Interviewer: What is the starting design, and how does it sit on its target?

Designer: It is a nanobody against an AAA+ ATPase domain-containing protein. The structures and the effects of each mutation are all inferred by computation, and none is measured.

Interviewer: The target sequence is: MRSDKIVSMPGATQAPQQTTGVCEDHGQFSQKLTVIFGKEFRTTCPECQRIHAEEEKTRSQAHEAALAQLHMAQKLGAALIPKRFAGKTFAGYIADTAEQQKALKTCIRYAAEFKQIAAAGRCLLLLGKPGTGKTHLSVAVANEIMAKSSDTAVYRTIGSVLQAIRATYDHTSDQSESQILSSLISPSLLILDEIGVSKEKPSDFELTTLFAIINGRYEELRPTVIVSNLDAKALASAIGERCADRLREGGVIVIPFEWESQRGKEGF

The starting nanobody, numbered sequentially along the chain, is: EVQLVESGGGQVETGGSLRLSCQASGSIFSIGMMAWFRQRPGKEREFVATIWTSSGFTTYGSSVKGRFTISRDNAKSTVYLQMNSLKPEDTAVYYCYAVSYFEDSWGQGTQVTVSS

Modelled complex:
Amino acid sequence: MRSDKIVSMPGATQAPQQTTGVCEDHGQFSQKLTVIFGKEFRTTCPECQRIHAEEEKTRSQAHEAALAQLHMAQKLGAALIPKRFAGKTFAGYIADTAEQQKALKTCIRYAAEFKQIAAAGRCLLLLGKPGTGKTHLSVAVANEIMAKSSDTAVYRTIGSVLQAIRATYDHTSDQSESQILSSLISPSLLILDEIGVSKEKPSDFELTTLFAIINGRYEELRPTVIVSNLDAKALASAIGERCADRLREGGVIVIPFEWESQRGKEGF
Amino acid sequence: EVQLVESGGGQVETGGSLRLSCQASGSIFSIGMMAWFRQRPGKEREFVATIWTSSGFTTYGSSVKGRFTISRDNAKSTVYLQMNSLKPEDTAVYYCYAVSYFEDSWGQGTQVTVSS
Repeated sequence: MRSDKIVSMPGATQAPQQTTGVCEDHGQFSQKLTVIFGKEFRTTCPECQRIHAEEEKTRSQAHEAALAQLHMAQKLGAALIPKRFAGKTFAGYIADTAEQQKALKTCIRYAAEFKQIAAAGRCLLLLGKPGTGKTHLSVAVANEIMAKSSDTAVYRTIGSVLQAIRATYDHTSDQSESQILSSLISPSLLILDEIGVSKEKPSDFELTTLFAIINGRYEELRPTVIVSNLDAKALASAIGERCADRLREGGVIVIPFEWESQRGKEGF
Repeated sequence: EVQLVESGGGQVETGGSLRLSCQASGSIFSIGMMAWFRQRPGKEREFVATIWTSSGFTTYGSSVKGRFTISRDNAKSTVYLQMNSLKPEDTAVYYCYAVSYFEDSWGQGTQVTVSS
């Protein structure tokens, strides 16, 4: 019986040989020569290899930084944050009192722990007097989350949402209801601002729309930030019992904003 | 300017079925989201079911989910509510609701009575 072993062929692999190479820039170096199927393979200058590896690392790091900037710009373009608030950060929030500092600390922690927050679907309510920095902090949360991860955020006022949906009922509209609703349910974070700003009772359209959004996000474990001039008791009436129940089941965090307006403190 | 006309109400025994209809008219714009609400004796008006336009998305009140089905015929501008496994607690005036480009509209209501 003959063995079907690998047949050695002329010019097959030879043992590596030590030789001396010469680099124009770095001089002599220890070189290995390997011959495989009659082709010579020579190691190159170690100093040139080190320089090229460092250049590749620098180029790769620059490319990654450029992609991250592009992705952040795309997220910011889709976030619909008003120009007045677009640059709001935690560092820019003036917290002179213990209550203001507590509100700031809670928002910083919410953003820092967003992975655990999102796993629980935990919503955040910023409730209280106008001009107390609620929108500033809500946007600061969104900006922090978007900067630290692949997460997305969207900001809308409830009035603008209702208006956008009504606009789809024009035959000339190139958007649909489902596109508007999907854009509010799919982001990692949604900020709904100006809840309860009208002195009139919320319409059934508003209540039904709020439930579609809040329940859709609840089912997908996607937190909602609610910003309102109402307190927690009045908010439950303004969003409806079904929405309030969904928020409580998710383990909602409530921050009261009960200090004096900060408008005009910095001068205009 | 949008008018909503409900029909299909009446009396039925417990466990029975009824189908409500609501036809919208009088608008040159599309009729958007449509819904059913009801007012039970001594209670405030409450949500029953919603149907959004071409998305087909529907939502239901917790007390009717699994028993009631909302549907629509866009060609007739009509919304339907199929009510199955009816209970005495379903006794109410049922109101049609519709959203258009400019305004919301309510029907006049239709009585549903479920006897024991």

Which parts meet?

Designer: The nanobody covers a mostly helical surface. Its CDR1 lies along target residues Tyr169 to His171. In CDR2, Trp52 rests against a largely hydrophobic patch that includes the target's Leu181, Phe205 and Ala212, while Thr53 hydrogen-bonds to the target's Glu177. CDR3 reaches the target's Arg166 and Phe205, and framework aromatics meet its Asp204 and Arg242.

Interviewer: Take the binder mutations Ile28 to Thr and Glu103 to Gly together. Are they predicted to improve binding, or are they a liability?

Designer: A large predicted liability, with no reliable placement on the target. In the parent, CDR1's Ile28 only grazes the target's His171, and CDR3's Glu103 only grazes its Arg166, so the contacts don't explain this. Glycine might loosen CDR3, but the two effects can't be separated.

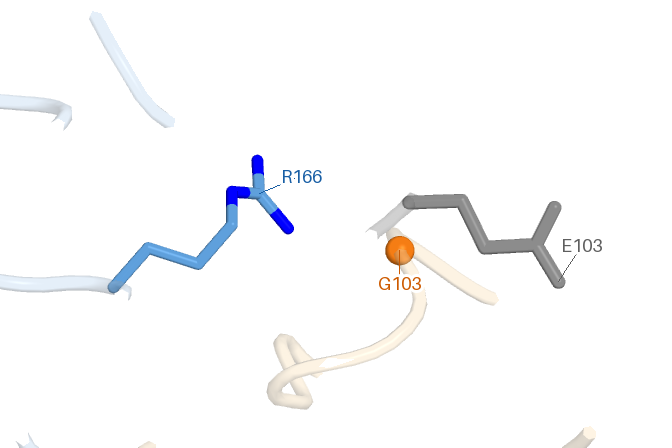
Glu103 to Gly near the target's Arg166, with the old side chain gray, the new one orange and target residues blue. Only one of the repeated predictions is pictured each time, with dashes for its possible hydrogen bonds; the text counts only contacts that most of the models share.

Interviewer: If we change Met33 to Ile and Ser54 to Pro, do we lose affinity?

Designer: Yes, predicted affinity falls sharply, and no convincing complex forms. CDR1's Met33 lies against the target's Phe205 and Thr208, and its backbone bonds to Tyr169. Branched isoleucine may fit that space poorly. Alternatively, proline may distort CDR2, where Ser54 brushes the target's Glu177.

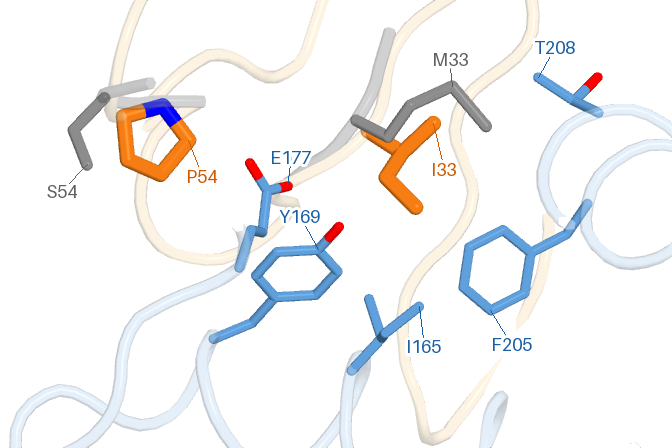
Met33 to Ile and Ser54 to Pro, laid onto the parent's pose, with target residues including Tyr169, Glu177 and Phe205.

Interviewer: Predict the direction in which Thr53 to Tyr shifts affinity.

Designer: Downward; affinity likely drops a long way. Thr53 bonds to the target's Glu177 through both backbone and side chain, and the variant has no dependable pose. A bulky ring probably can't fit where that small hydroxyl sits.

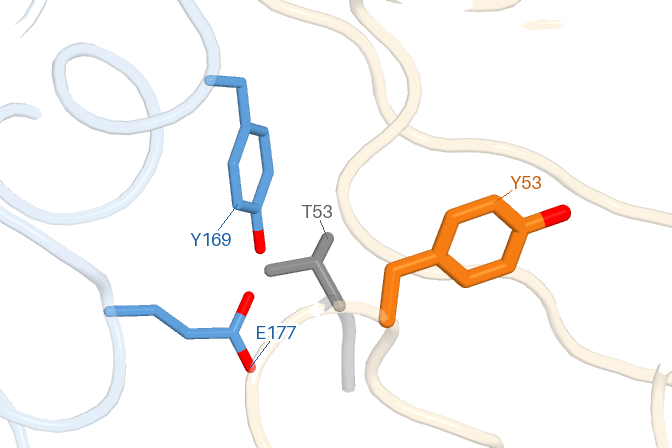
Thr53 to Tyr beside the target's Tyr169 and Glu177.

Interviewer: Do Gly32 to Tyr and Ser55 to Ala help binding or hurt it?

Designer: They are predicted to hurt it badly, leaving the docking uncertain. CDR1's Gly32 lightly touches the target's Tyr169 and Glu177, and CDR2's Ser55 leans on its Ser178. I suspect crowding where a ring replaces glycine, though the lost serine hydroxyl could also matter.

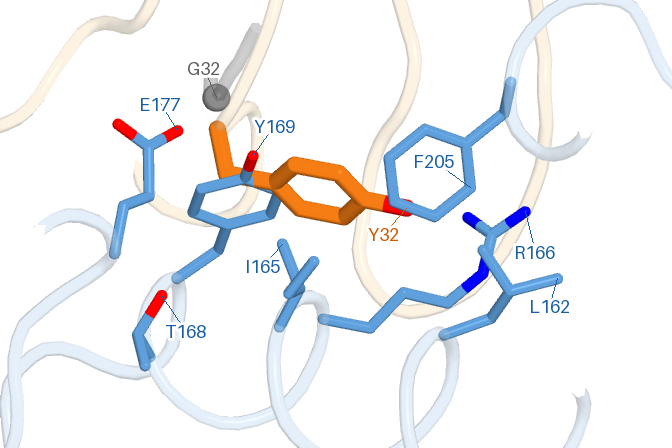
Gly32 to Tyr, laid onto the parent's pose, among target residues including Ile165, Tyr169 and Glu177.

Interviewer: With Trp52 to Lys and Asp104 to Gln, do we lose affinity?

Designer: Yes, the expected loss is large, and no trustworthy pose remains. Lysine brings a charge to the hydrophobic patch that Trp52 covers. Neutral glutamine can't keep the salt bridge from CDR3's Asp104 to the target's Arg166. Either could be enough.

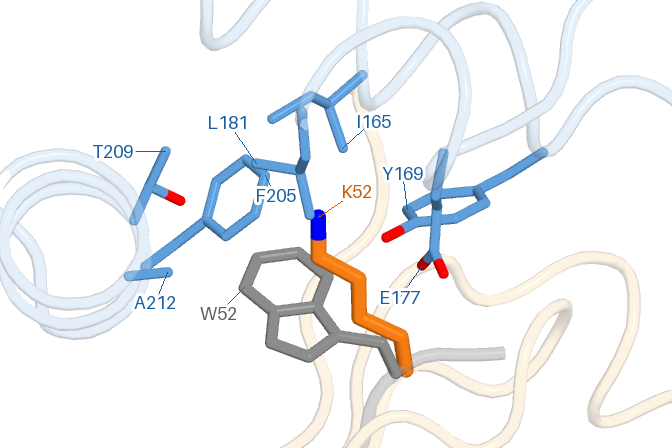
Trp52 to Lys, laid onto the parent's pose, facing target residues including Leu181, Phe205 and Ala212.

Interviewer: Which way does Asp104 to Glu move affinity?

Designer: Steeply downward, by prediction, with no clear binding arrangement. Glutamate keeps the charge but is one carbon longer. That suggests the bridge to the target's Arg166, or the loop shape supporting it, depends on aspartate's short reach.

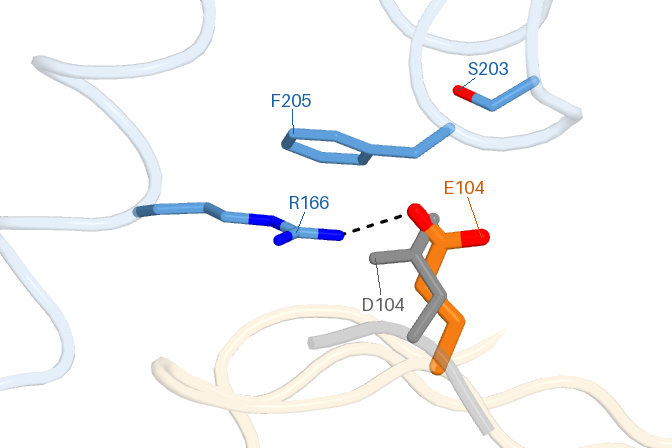
Asp104 to Glu with the target's Arg166, Ser203 and Phe205.

Interviewer: Is Trp52 to Asn, on its own, an improvement or a liability?

Designer: A severe liability in the prediction, which can't place the variant reliably. Tryptophan spans the target's Glu177, Leu181, Phe205, Thr209 and Ala212. A small polar amide probably leaves much of that surface uncovered. None of these variants is kept, so the starting design is still the parent.

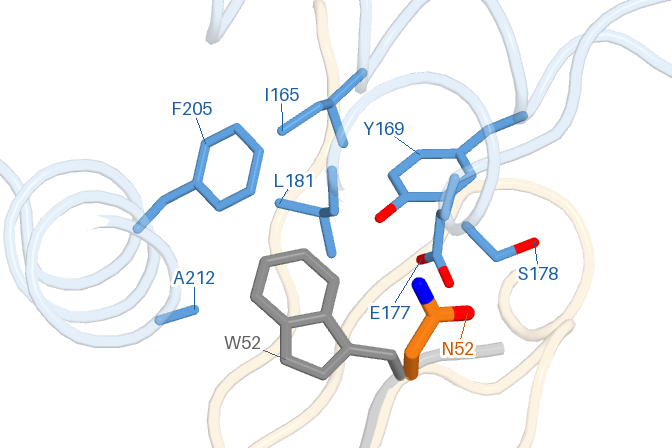
Trp52 to Asn, laid onto the parent's pose, with target residues including Glu177, Leu181 and Phe205.

Interviewer: If we change Tyr97 to Phe and Glu103 to Asp, do we lose affinity?

Designer: No, we are predicted to gain it, and this variant becomes the parent. In CDR3, Phe97 still presses against the target's Asp204 and Phe205, though tyrosine's hydrogen bond to the Phe205 backbone is gone. Asp103 makes a backbone hydrogen bond to the target's Arg166, which glutamate only skimmed. The ring seems to matter more than its hydroxyl, but neither mutation can take the credit alone.

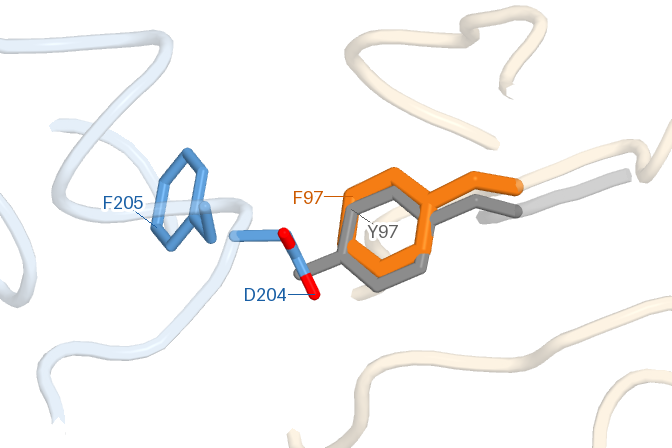
Tyr97 to Phe against the target's Asp204 and Phe205.

Interviewer: Predict how Tyr101 to Arg with Asp104 to Ser shifts affinity.

Designer: It likely drops far, and the complex becomes doubtful. CDR3's Tyr101 lies over the target's Ala167 and Asp170, and Asp104 pairs with its Arg166. The variant removes both the ring and the acid, and adds a positive charge near that arginine. Any of these could contribute.

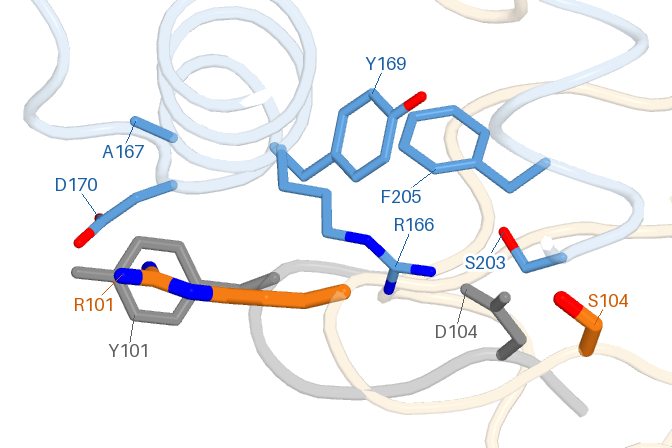
Tyr101 to Arg and Asp104 to Ser, with target residues including Arg166, Ala167 and Asp170.

Interviewer: Do Thr53 to Ser and Asp104 to Ser improve binding, or weaken it?

Designer: They greatly weaken predicted binding. Ser53 keeps both hydrogen bonds to the target's Glu177 but loses threonine's snug contact, and the binder's Ser54 gains a backbone bond there. Ser104 hydrogen-bonds to the target's Arg166 in place of the salt bridge. That lost charge pairing is a plausible cause, though it isn't isolated.

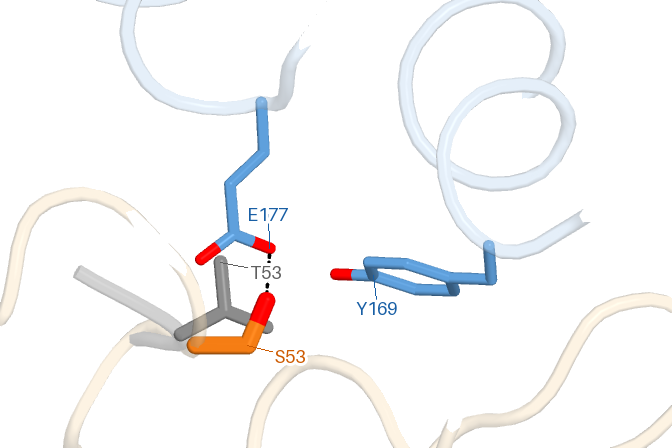
Thr53 to Ser next to the target's Tyr169 and Glu177.

Interviewer: Does Tyr101 to Gln cost us affinity?

Designer: Yes, a great deal in the model. Glutamine touches the target's Tyr169 and Asp170 and even hydrogen-bonds to Asp170, but it leaves Ala167. The new bond apparently can't make up for a broad aromatic face.

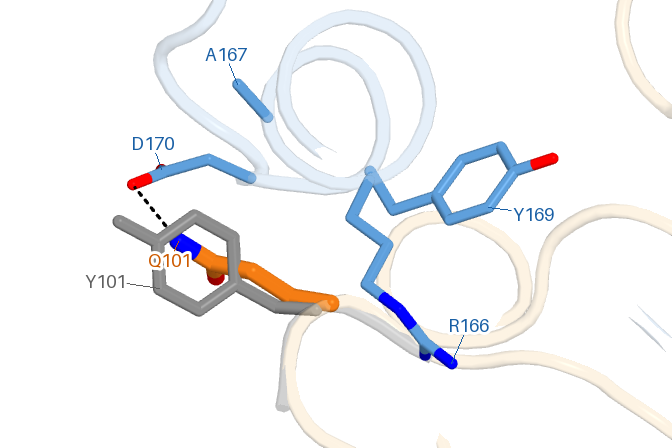
Tyr101 to Gln with the target's Arg166, Ala167, Tyr169 and Asp170.

Interviewer: In which direction does Ser100 to Tyr take affinity?

Designer: Far downward, as computed, with no settled pose. CDR3's Ser100 bonds to the target's Arg166 through its backbone. Tyrosine could in principle do the same, so its bulk may be displacing the loop.

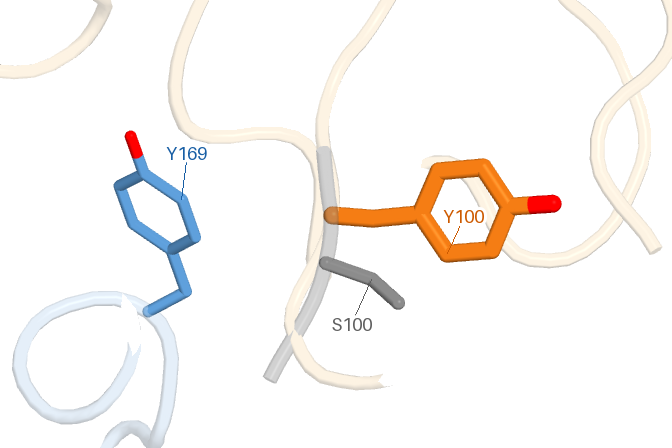
Ser100 to Tyr near the target's Tyr169.

Interviewer: Are Trp52 to Phe and Ser54 to Gly a benefit or a liability?

Designer: A predicted benefit, and both are carried forward. Phe52 keeps the target's Glu177, Leu181 and Ala212 but gives up other contacts, including Ile165 and Phe205. The backbones of the binder's Gly54 and Ser55 now bond to Glu177, while Thr53 lets go. In the framework, Phe47 gains the target's Thr208 and Phe211, and Phe37 leaves its Asp204.

A smaller ring and a more flexible turn may let the nanobody settle differently, though I can't divide the credit. Unlike lysine or asparagine, phenylalanine keeps an aromatic face on the hydrophobic patch.

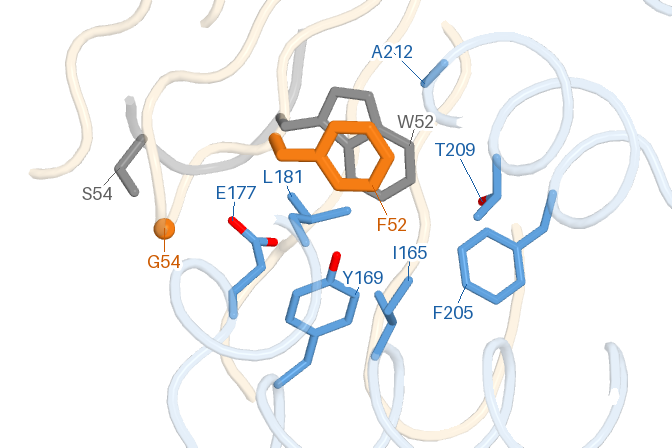
Trp52 to Phe and Ser54 to Gly, with target residues including Glu177, Leu181 and Ala212.

Interviewer: If we change Phe102 to Arg, do we lose affinity?

Designer: No, predicted affinity rises, and this becomes the parent. Both side chains make only glancing contact with the target's Arg166, so the contacts don't explain the gain. Perhaps this CDR3 position faces solvent and suits a charged residue.

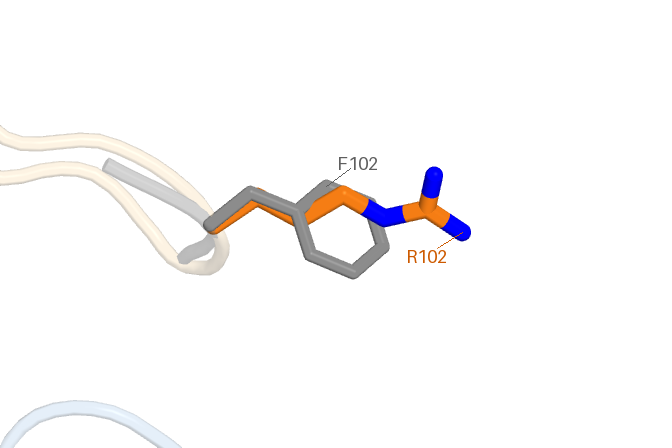
Phe102 to Arg, with no target residue close enough to be drawn.

Interviewer: Predict the direction for Tyr101 to Gln in this parent.

Designer: Downward; affinity likely drops, though less steeply than before. Tyrosine here covers the target's Ala167, Tyr169 and Asp170. Glutamine again gains a hydrogen bond to Asp170 and loses Ala167. The same result in two parents supports keeping the ring.

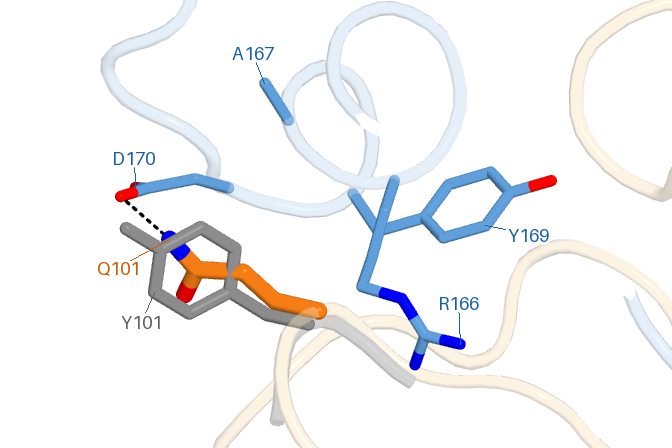
Tyr101 to Gln in the later parent, with the target's Arg166, Ala167, Tyr169 and Asp170.

Interviewer: Which design comes out best overall?

Designer: The one carrying Trp52 to Phe, Ser54 to Gly, Tyr97 to Phe, Phe102 to Arg and Glu103 to Asp. It is predicted to bind far better than the start, with a confidently modelled interface.

Its sequence is: EVQLVESGGGQVETGGSLRLSCQASGSIFSIGMMAWFRQRPGKEREFVATIFTGSGFTTYGSSVKGRFTISRDNAKSTVYLQMNSLKPEDTAVYYCFAVSYRDDSWGQGTQVTVSS

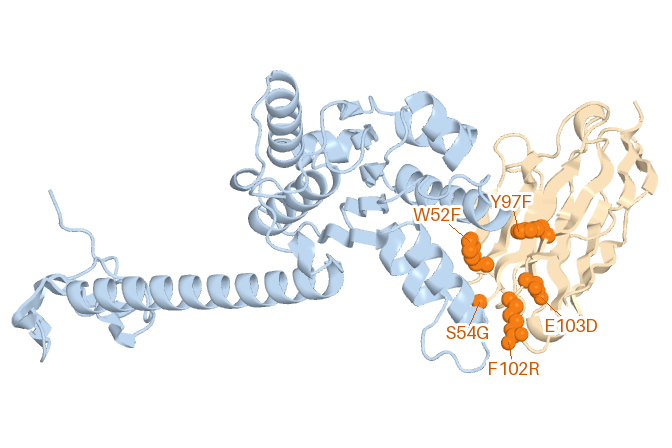
The final complex, with the target pale blue, the binder pale orange and side chains that differ from the start as orange spheres.

Interviewer: What does this target want from a binder?

Designer: The predictions favor aromatic cover on its exposed helices: phenylalanine at binder position 52 over Leu181 and Ala212, phenylalanine at 97 against Asp204 and Phe205, and tyrosine at 101 across Ala167, Tyr169 and Asp170. The binder's Met33 and Phe47 extend that cover.

They also favor closely fitted polar contacts. The binder's Asp104 pairs with the target's Arg166, a compact CDR2 turn offers backbone bonds to Glu177, and CDR1 bonds to Tyr169 and His171. In the final model, framework Arg45 and Lys65 add salt bridges to the target's Asp204 and Glu219, though neither was varied.

They disfavor polar replacements at binder positions 52 and 101, bulky rings at 53 and 100 and possibly 32, and lengthening or neutralizing Asp104. A new hydrogen bond is no guarantee of better predicted binding if it costs a well-placed ring.